Nanobody substitutions against a Metarhizium RlpA-like protein

A lone leucine sits on a loop in the site studied here, a mostly loop-built surface with several acidic side chains. The target is an RlpA-like double-psi beta-barrel domain-containing protein from Metarhizium, and the binder is a nanobody with three recognition loops, CDR1 to CDR3. All structures and binding outcomes are computed, and none comes from experimental measurement.

Target sequence: MYSITTAVAAILALTLTAKAQTISGQFTHYDIGLVACGETHDNTEMVAAISKDRFGPSTTLCGRKLRIHYEDKSAEVTIVDSCQDCSSSSLDLSPAAFTALVGSHEPGRVDGTWEFI

Starting nanobody: QVQLVESGGGLVQAGGSLKVSCAASGRTDSIHFMAWFRQAPGKEREFVSGIFWFGNTYYADSVKGRFTISRDNTKNTVSLQMDSLKPEDTAVYYCAAHKRSPGGSLLREENYYWGQGTQVTVSS

Backbone model:
Amino acid sequence: MYSITTAVAAILALTLTAKAQTISGQFTHYDIGLVACGETHDNTEMVAAISKDRFGPSTTLCGRKLRIHYEDKSAEVTIVDSCQDCSSSSLDLSPAAFTALVGSHEPGRVDGTWEFI
Amino acid sequence: QVQLVESGGGLVQAGGSLKVSCAASGRTDSIHFMAWFRQAPGKEREFVSGIFWFGNTYYADSVKGRFTISRDNTKNTVSLQMDSLKPEDTAVYYCAAHKRSPGGSLLREENYYWGQGTQVTVSS
């Protein structure tokens, strides 16, 4: 039988060498208000909801920052909410964040990339 | 696609306690936020308390410290324990389930499925 100790060491080494990964997904927008992280926010703030499965059963990701990219533009947003219909690669952005990146709200959905920072 | 049924309303003397409950059925696997609203005669419906599926809770200032919301995800129920009741707490209490994301404001009525309400009357 193979040693469990060897497998644990390999897992630890992989986690120490991991780099930030760019995630390809979709951006949508929604009206902000009372959010899962426990504060009230408004549509002028640079904030986002992350998928329910990434958000998890706690507030661990609350306050975590993301860099979001669309074409030649980028922005920084703070995770404040959970999006129950988002795929794990998608973000639901505040109107301010969506407009800063895309230029208008007319597209309901765009393709983009993002990473944790 | 979500049905909500409230129970537990009634008449109670000021300073007393009451527990209202709400059972959800239908497409309940997608509900991440459930709330209680109330409406007194001649007034607009107002938010009372809400709870996310992971247990984080919110309370209107007028009920903080007196009301406790709780949720049982295995039974798809939400409950509101109301202590130190005052006559101004008299209202119809509505259970509400937030629609699918993107949900918009959690304070807007159009973003919820609604129960039929249960009367709570607090006598002086």

Numbering is sequential along each chain. Each candidate is built from and compared with the reference, the best design so far. The first reference is the starting nanobody, which has no reliable modelled pose.

Candidate 1. What happens when the binder's CDR3 changes from lysine 99 to methionine? Result: The candidate is superior by the score and becomes the reference. A credible pose appears, although Met99 only grazes target Gln84 and Asp85. So little contact suggests an indirect effect, perhaps on how the loop sits once the charge is gone.

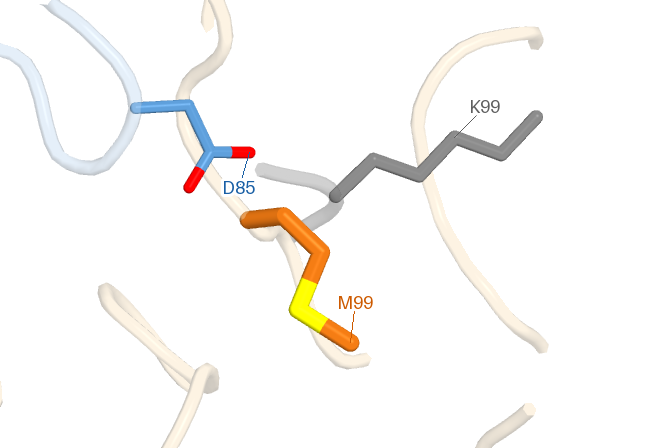
Lysine 99 to methionine near target Asp85, with the old binder laid onto the new pose; close-ups show old side chains gray, new ones orange and target residues blue. Only one of the repeated predictions is pictured each time, with dashes for its possible hydrogen bonds; the discussion ignores those that don't recur across predictions.

Candidate 2. How does the binder fare with serine 101 to leucine and glycine 103 to arginine, both in CDR3? Result: Computed binding goes down sharply, and no reliable pose remains. In the reference, Ser101 hydrogen-bonds to target Asp85, and the Gly103 backbone to target Asp92. Larger residues may crowd this stretch, but the two effects cannot be separated.

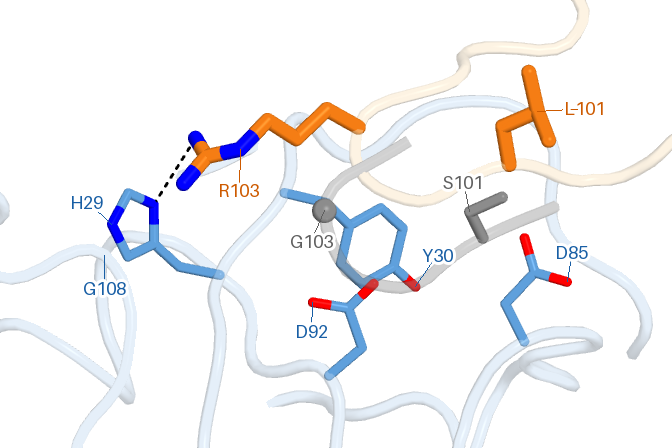
Serine 101 to leucine and glycine 103 to arginine, with target His29, Tyr30, Asp85, Asp92 and Gly108.

Candidate 3. What follows from leucine 106 to glutamate in CDR3? Result: The modelled interface deteriorates severely, leaving the binder's placement uncertain. Leu106 rests against target Leu34 in the reference. A carboxylate is probably a poor partner for that hydrocarbon side chain, especially on a surface already rich in acids.

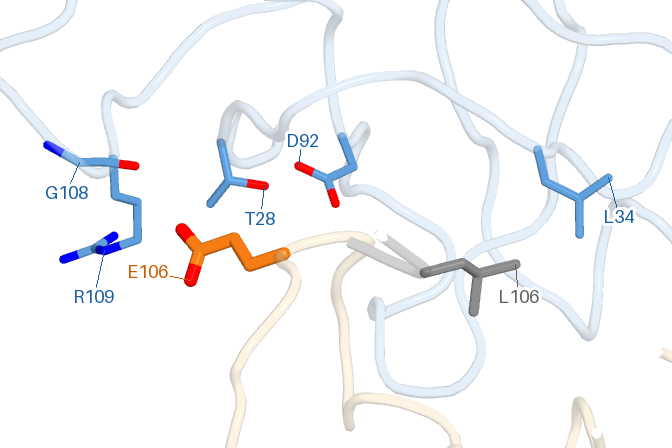
Leucine 106 to glutamate, laid onto the earlier design's pose, with target Thr28, Leu34, Asp92, Gly108 and Arg109.

Candidate 4. What does tyrosine 58 to histidine do in CDR2? Result: It is predicted to improve binding and is carried forward. Tyr58 packs only on target Leu34. His58 keeps that contact, adds target Gly38 and Glu39, and hydrogen-bonds to the target's Val35 backbone. The smaller ring seems to place a nitrogen where this loop can use it.

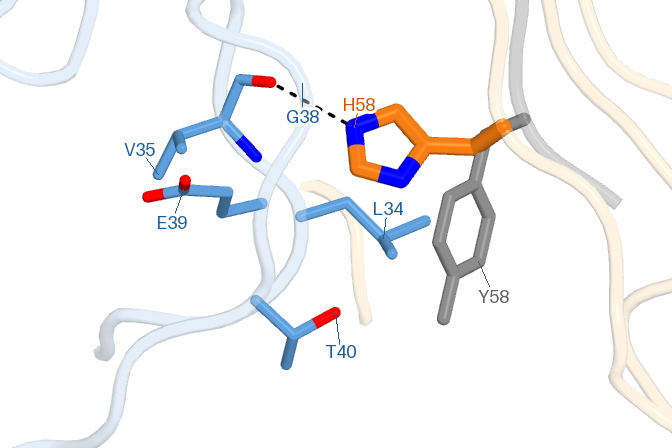
Tyrosine 58 to histidine, with target Leu34, Val35, Gly38, Glu39 and Thr40.

Candidate 5. What is the effect of phenylalanine 54 to alanine in CDR2? Result: The candidate is far inferior by the score. Phe54 covers target Ala36, Phe55, Pro57, Ser58 and Thr59, whereas alanine reaches only Phe55. Binder His32 also loses its hydrogen bond to the target's Ser82 backbone. New packing elsewhere in CDR2 apparently cannot replace the broad ring.

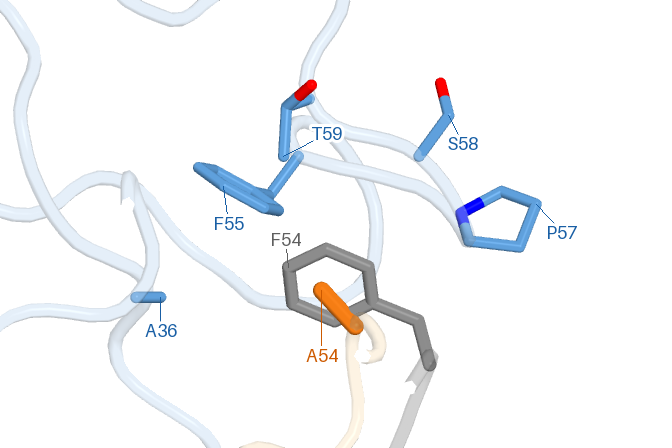
Phenylalanine 54 to alanine, with target Ala36, Phe55, Pro57, Ser58 and Thr59.

Candidate 6. How does arginine 100 to methionine affect CDR3? Result: It is predicted to impair binding greatly, and the pose becomes unreliable. Arg100 forms salt bridges with target Asp81 and Asp92, packs on Tyr30 and Cys83, and makes a backbone-to-backbone hydrogen bond with Gln84. Methionine is long but uncharged, so losing the salt bridges is the likely cause.

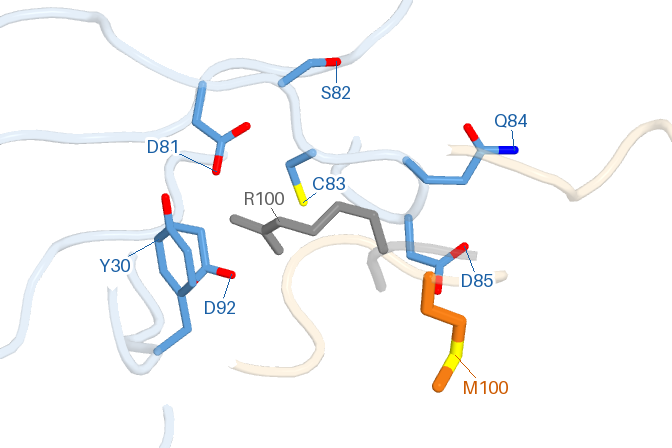
Arginine 100 to methionine, with target Tyr30, Asp81, Ser82, Cys83, Gln84, Asp85 and Asp92.

Candidate 7. What comes of leucine 106 to phenylalanine in CDR3? Result: Computed binding goes down. Both residues pack on target Leu34, but binder Arg100, Pro102 and Ser105 lose contacts with target Gln84, Cys86 and Asp31, respectively. Binder Ser30 gains a backbone hydrogen bond to Gln84. In this reference, the ring may nudge the rest of CDR3 out of place.

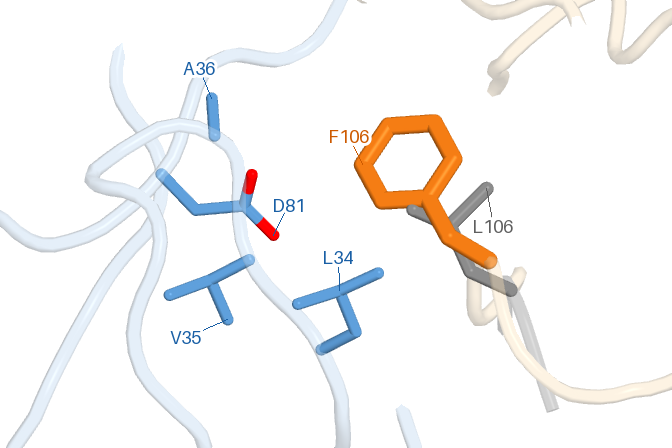
Leucine 106 to phenylalanine, with target Leu34, Val35, Ala36 and Asp81.

Candidate 8. What happens with phenylalanine 52 to histidine in CDR2, together with serine 101 to asparagine in CDR3? Result: The modelled interface deteriorates badly, and no dependable pose is found. In the reference, Phe52 lies against target Val35 and Ala36, and Ser101 against target Asp85. A more polar ring may suit the nonpolar pair poorly, though either substitution could be responsible.

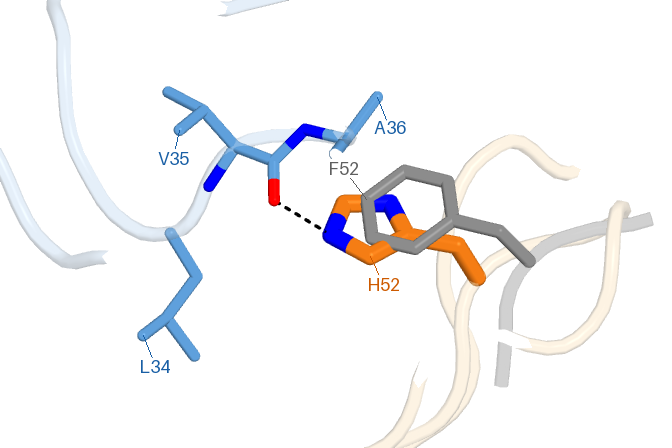
Phenylalanine 52 to histidine, with target Leu34, Val35 and Ala36.

Candidate 9. How does the binder respond to tryptophan 53 to valine in CDR2? Result: Computed binding drops steeply. Trp53 packs on target Lys52, Phe55 and Ser82, while valine holds no lasting contact. Neighbouring binder Phe54 also leaves target Ser58 and Thr59 and picks up Ser82. The large indole probably both fills this patch and positions its neighbour.

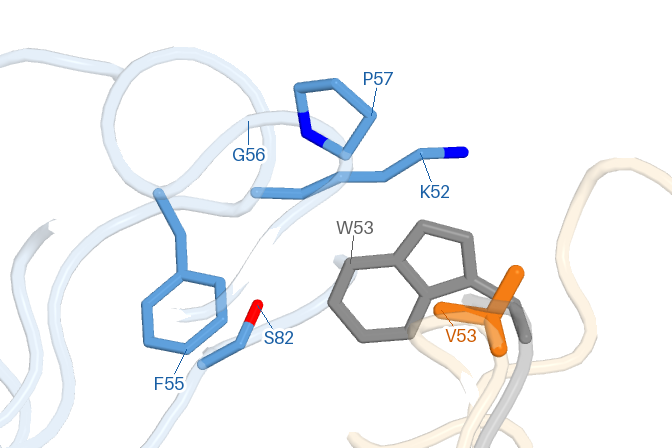
Tryptophan 53 to valine, with target Lys52, Phe55, Gly56, Pro57 and Ser82.

Candidate 10. What does histidine 58 to lysine bring to CDR2? Result: By the score, this candidate is greatly inferior. Lysine keeps target Leu34 and hydrogen-bonds to Thr40, but gives up Gly38, Glu39 and the Val35 backbone bond. Binder His32 loses its Ser82 backbone bond too. Although target Glu39 is nearby, no salt bridge forms, suggesting that fit matters more than charge here.

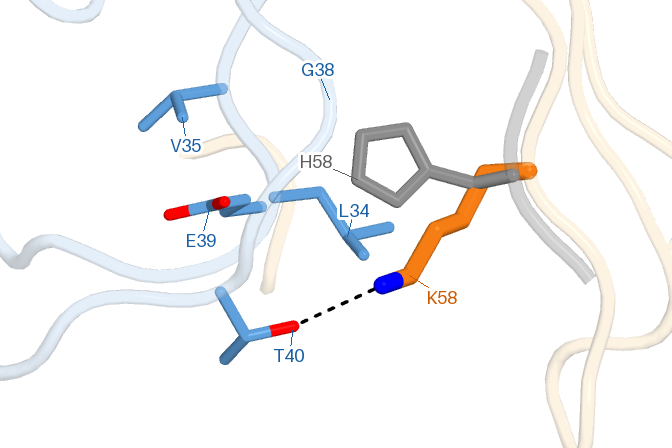
Histidine 58 to lysine, with target Leu34, Val35, Gly38, Glu39 and Thr40.

Candidate 11. What is the outcome of proline 102 to glycine in CDR3? Result: The substitution is predicted to impair binding. Pro102 packs on target Thr28, Cys83, Asp85 and Cys86, while glycine merely brushes target Tyr30. Binder His32 and framework Phe47 also lose contacts. Without a side chain, the position probably leaves this surface uncovered and the loop looser.

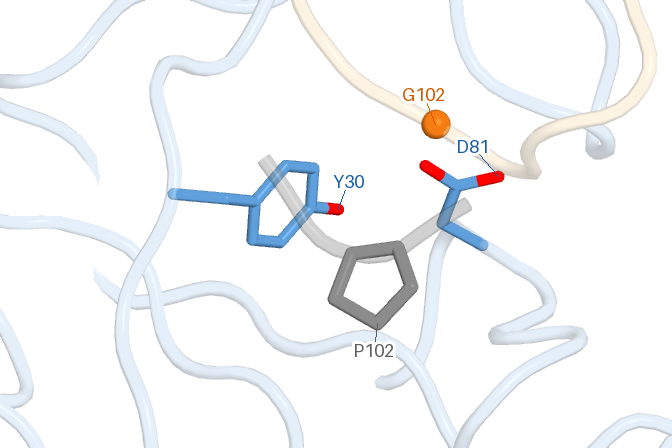
Proline 102 to glycine, the old binder laid onto the new pose, with target Tyr30 and Asp81.

Candidate 12. How does histidine 58 to valine work out in CDR2? Result: The modelled interface deteriorates. Valine retains target Leu34 and Gly38, but loses Glu39 and cannot make the side-chain hydrogen bond to the Val35 backbone. Bonds to target Ser82 and Gln84 also rearrange. Of the four residues tried here, only histidine makes the Val35 bond, which may explain its advantage.

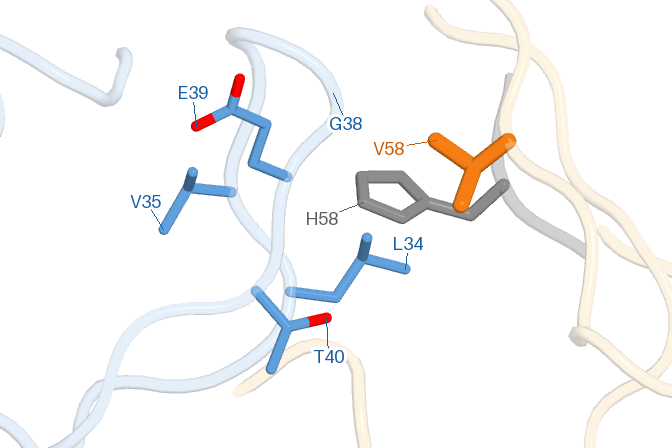
Histidine 58 to valine, with target Leu34, Val35, Gly38, Glu39 and Thr40.

Candidate 13. What follows from asparagine 56 to valine in CDR2? Result: Computed binding goes up, making this the reference. Asparagine's hydrogen bond to the target's Ala36 backbone gives way to faint contacts with Ala36, Cys37, Gly38 and Thr59. Meanwhile, the backbones of binder Ser30 and Met99 gain hydrogen bonds to target Gln84. The benefit may come from better overall seating.

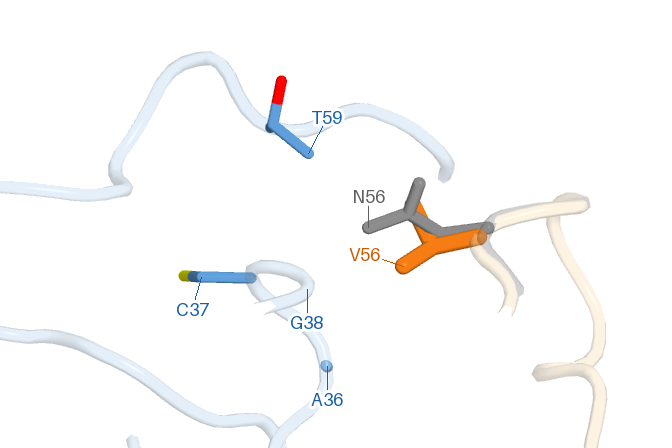
Asparagine 56 to valine, with target Ala36, Cys37, Gly38 and Thr59.

Candidate 14. What does glycine 104 to serine do in CDR3? Result: The candidate is superior by the score, and Ser104 is kept. Glycine skims target Tyr30 and Asp92, and serine only Tyr30. Elsewhere, binder His32 gains a hydrogen bond to target Gln84, while binder Phe33 leaves target Leu34. These contacts do not clearly explain the gain.

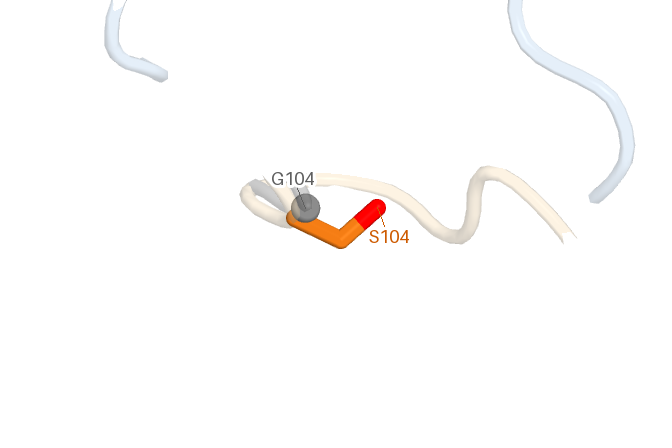
Glycine 104 to serine, with no target residue close enough to be drawn.

Candidate 15. How does the binder fare with valine 56 to arginine in CDR2 and serine 101 to alanine in CDR3? Result: The pair is predicted to impair binding severely. Arg56 replaces valine's faint contacts with packing on target Cys37 and Gly38 and a bond to the Ala36 backbone. Ala101, like serine, only grazes target Cys83, Asp85 and Asp92. Binder His32 loses hydrogen bonds to target Ser82 and Gln84, which may outweigh the added packing. Neither substitution is tested alone.

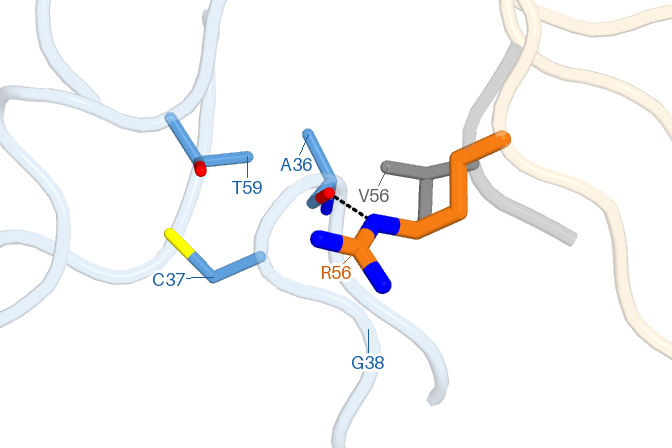
Valine 56 to arginine, with target Ala36, Cys37, Gly38 and Thr59.

Candidate 16. What is the effect of serine 105 to arginine in CDR3? Result: Computed binding goes down a long way. Ser105 packs on target Asp31 and hydrogen-bonds to its backbone, whereas arginine just brushes target Tyr30. Binder Arg100 also loses its salt bridge to target Asp81. The long side chain probably cannot sit where the small hydroxyl fits.

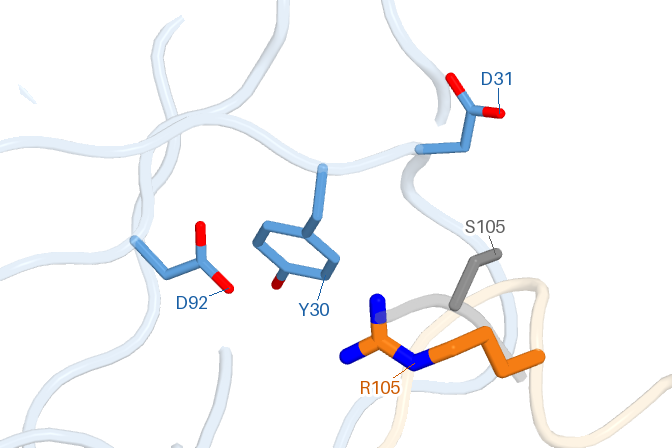
Serine 105 to arginine, with target Tyr30, Asp31 and Asp92.

Candidate 17. What comes of proline 102 to valine with leucine 106 to tyrosine, both in CDR3? Result: The modelled interface improves, and both are kept. Val102 retains target Asp85 and Cys86, trades Cys83 for Thr28, and adds a backbone hydrogen bond to Asp85, plausibly through the amide hydrogen that proline lacks. Tyr106 packs on target Leu34, as leucine does. Binder His32 gains contacts with target Lys52 and Ser82 but loses its Gln84 bond. The credit cannot be divided between the substitutions.

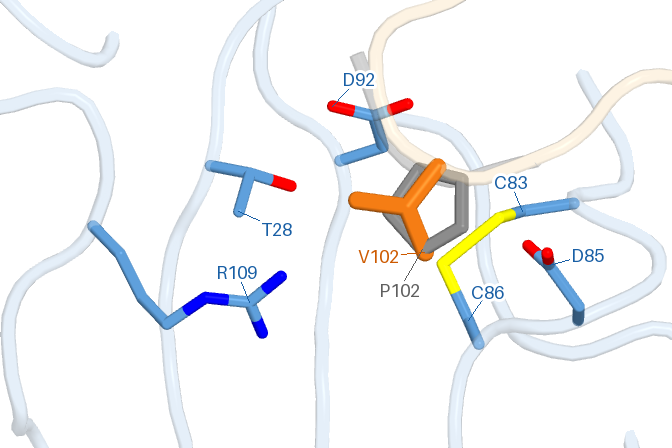
Proline 102 to valine, with target Thr28, Cys83, Asp85, Cys86, Asp92 and Arg109.

Candidate 17 is the best design overall, far superior to the start by the score and with a confidently predicted interface. It carries Val56, His58, Met99, Val102, Ser104 and Tyr106.

Final nanobody: QVQLVESGGGLVQAGGSLKVSCAASGRTDSIHFMAWFRQAPGKEREFVSGIFWFGVTHYADSVKGRFTISRDNTKNTVSLQMDSLKPEDTAVYYCAAHMRSVGSSYLREENYYWGQGTQVTVSS

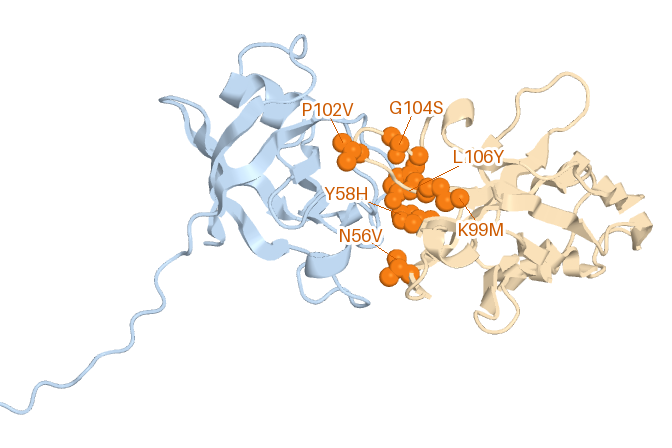
The whole final complex, with the target pale blue, the binder pale orange and side chains that differ from the start as orange spheres.

For this target, the predictions favor arginine at binder position 100, pairing with target Asp81 and Asp92, and large aromatics at binder positions 53 and 54, around target Phe55. Target Leu34 is covered by binder Phe33, Phe47, Phe52, His58 and Tyr106, with histidine preferred at 58, probably for its bond to the target's Val35 backbone. They also favor a compact nonpolar side chain at binder position 102, serine at 105 against target Asp31, and methionine over lysine at 99. Binder His32's bond to the target's Ser82 backbone disappears in several inferior candidates and seems worth preserving.

The predictions argue against shrinking binder residues 53 and 54, removing the side chain at 102 or the charge at 100, and placing an acid at 106. Enlarging binder positions 101 and 103 looks risky, though it is tested only in pairs. Nearby acids alone do not justify a positive charge, since lysine at binder position 58 and arginine at 105 are both predicted to impair binding greatly.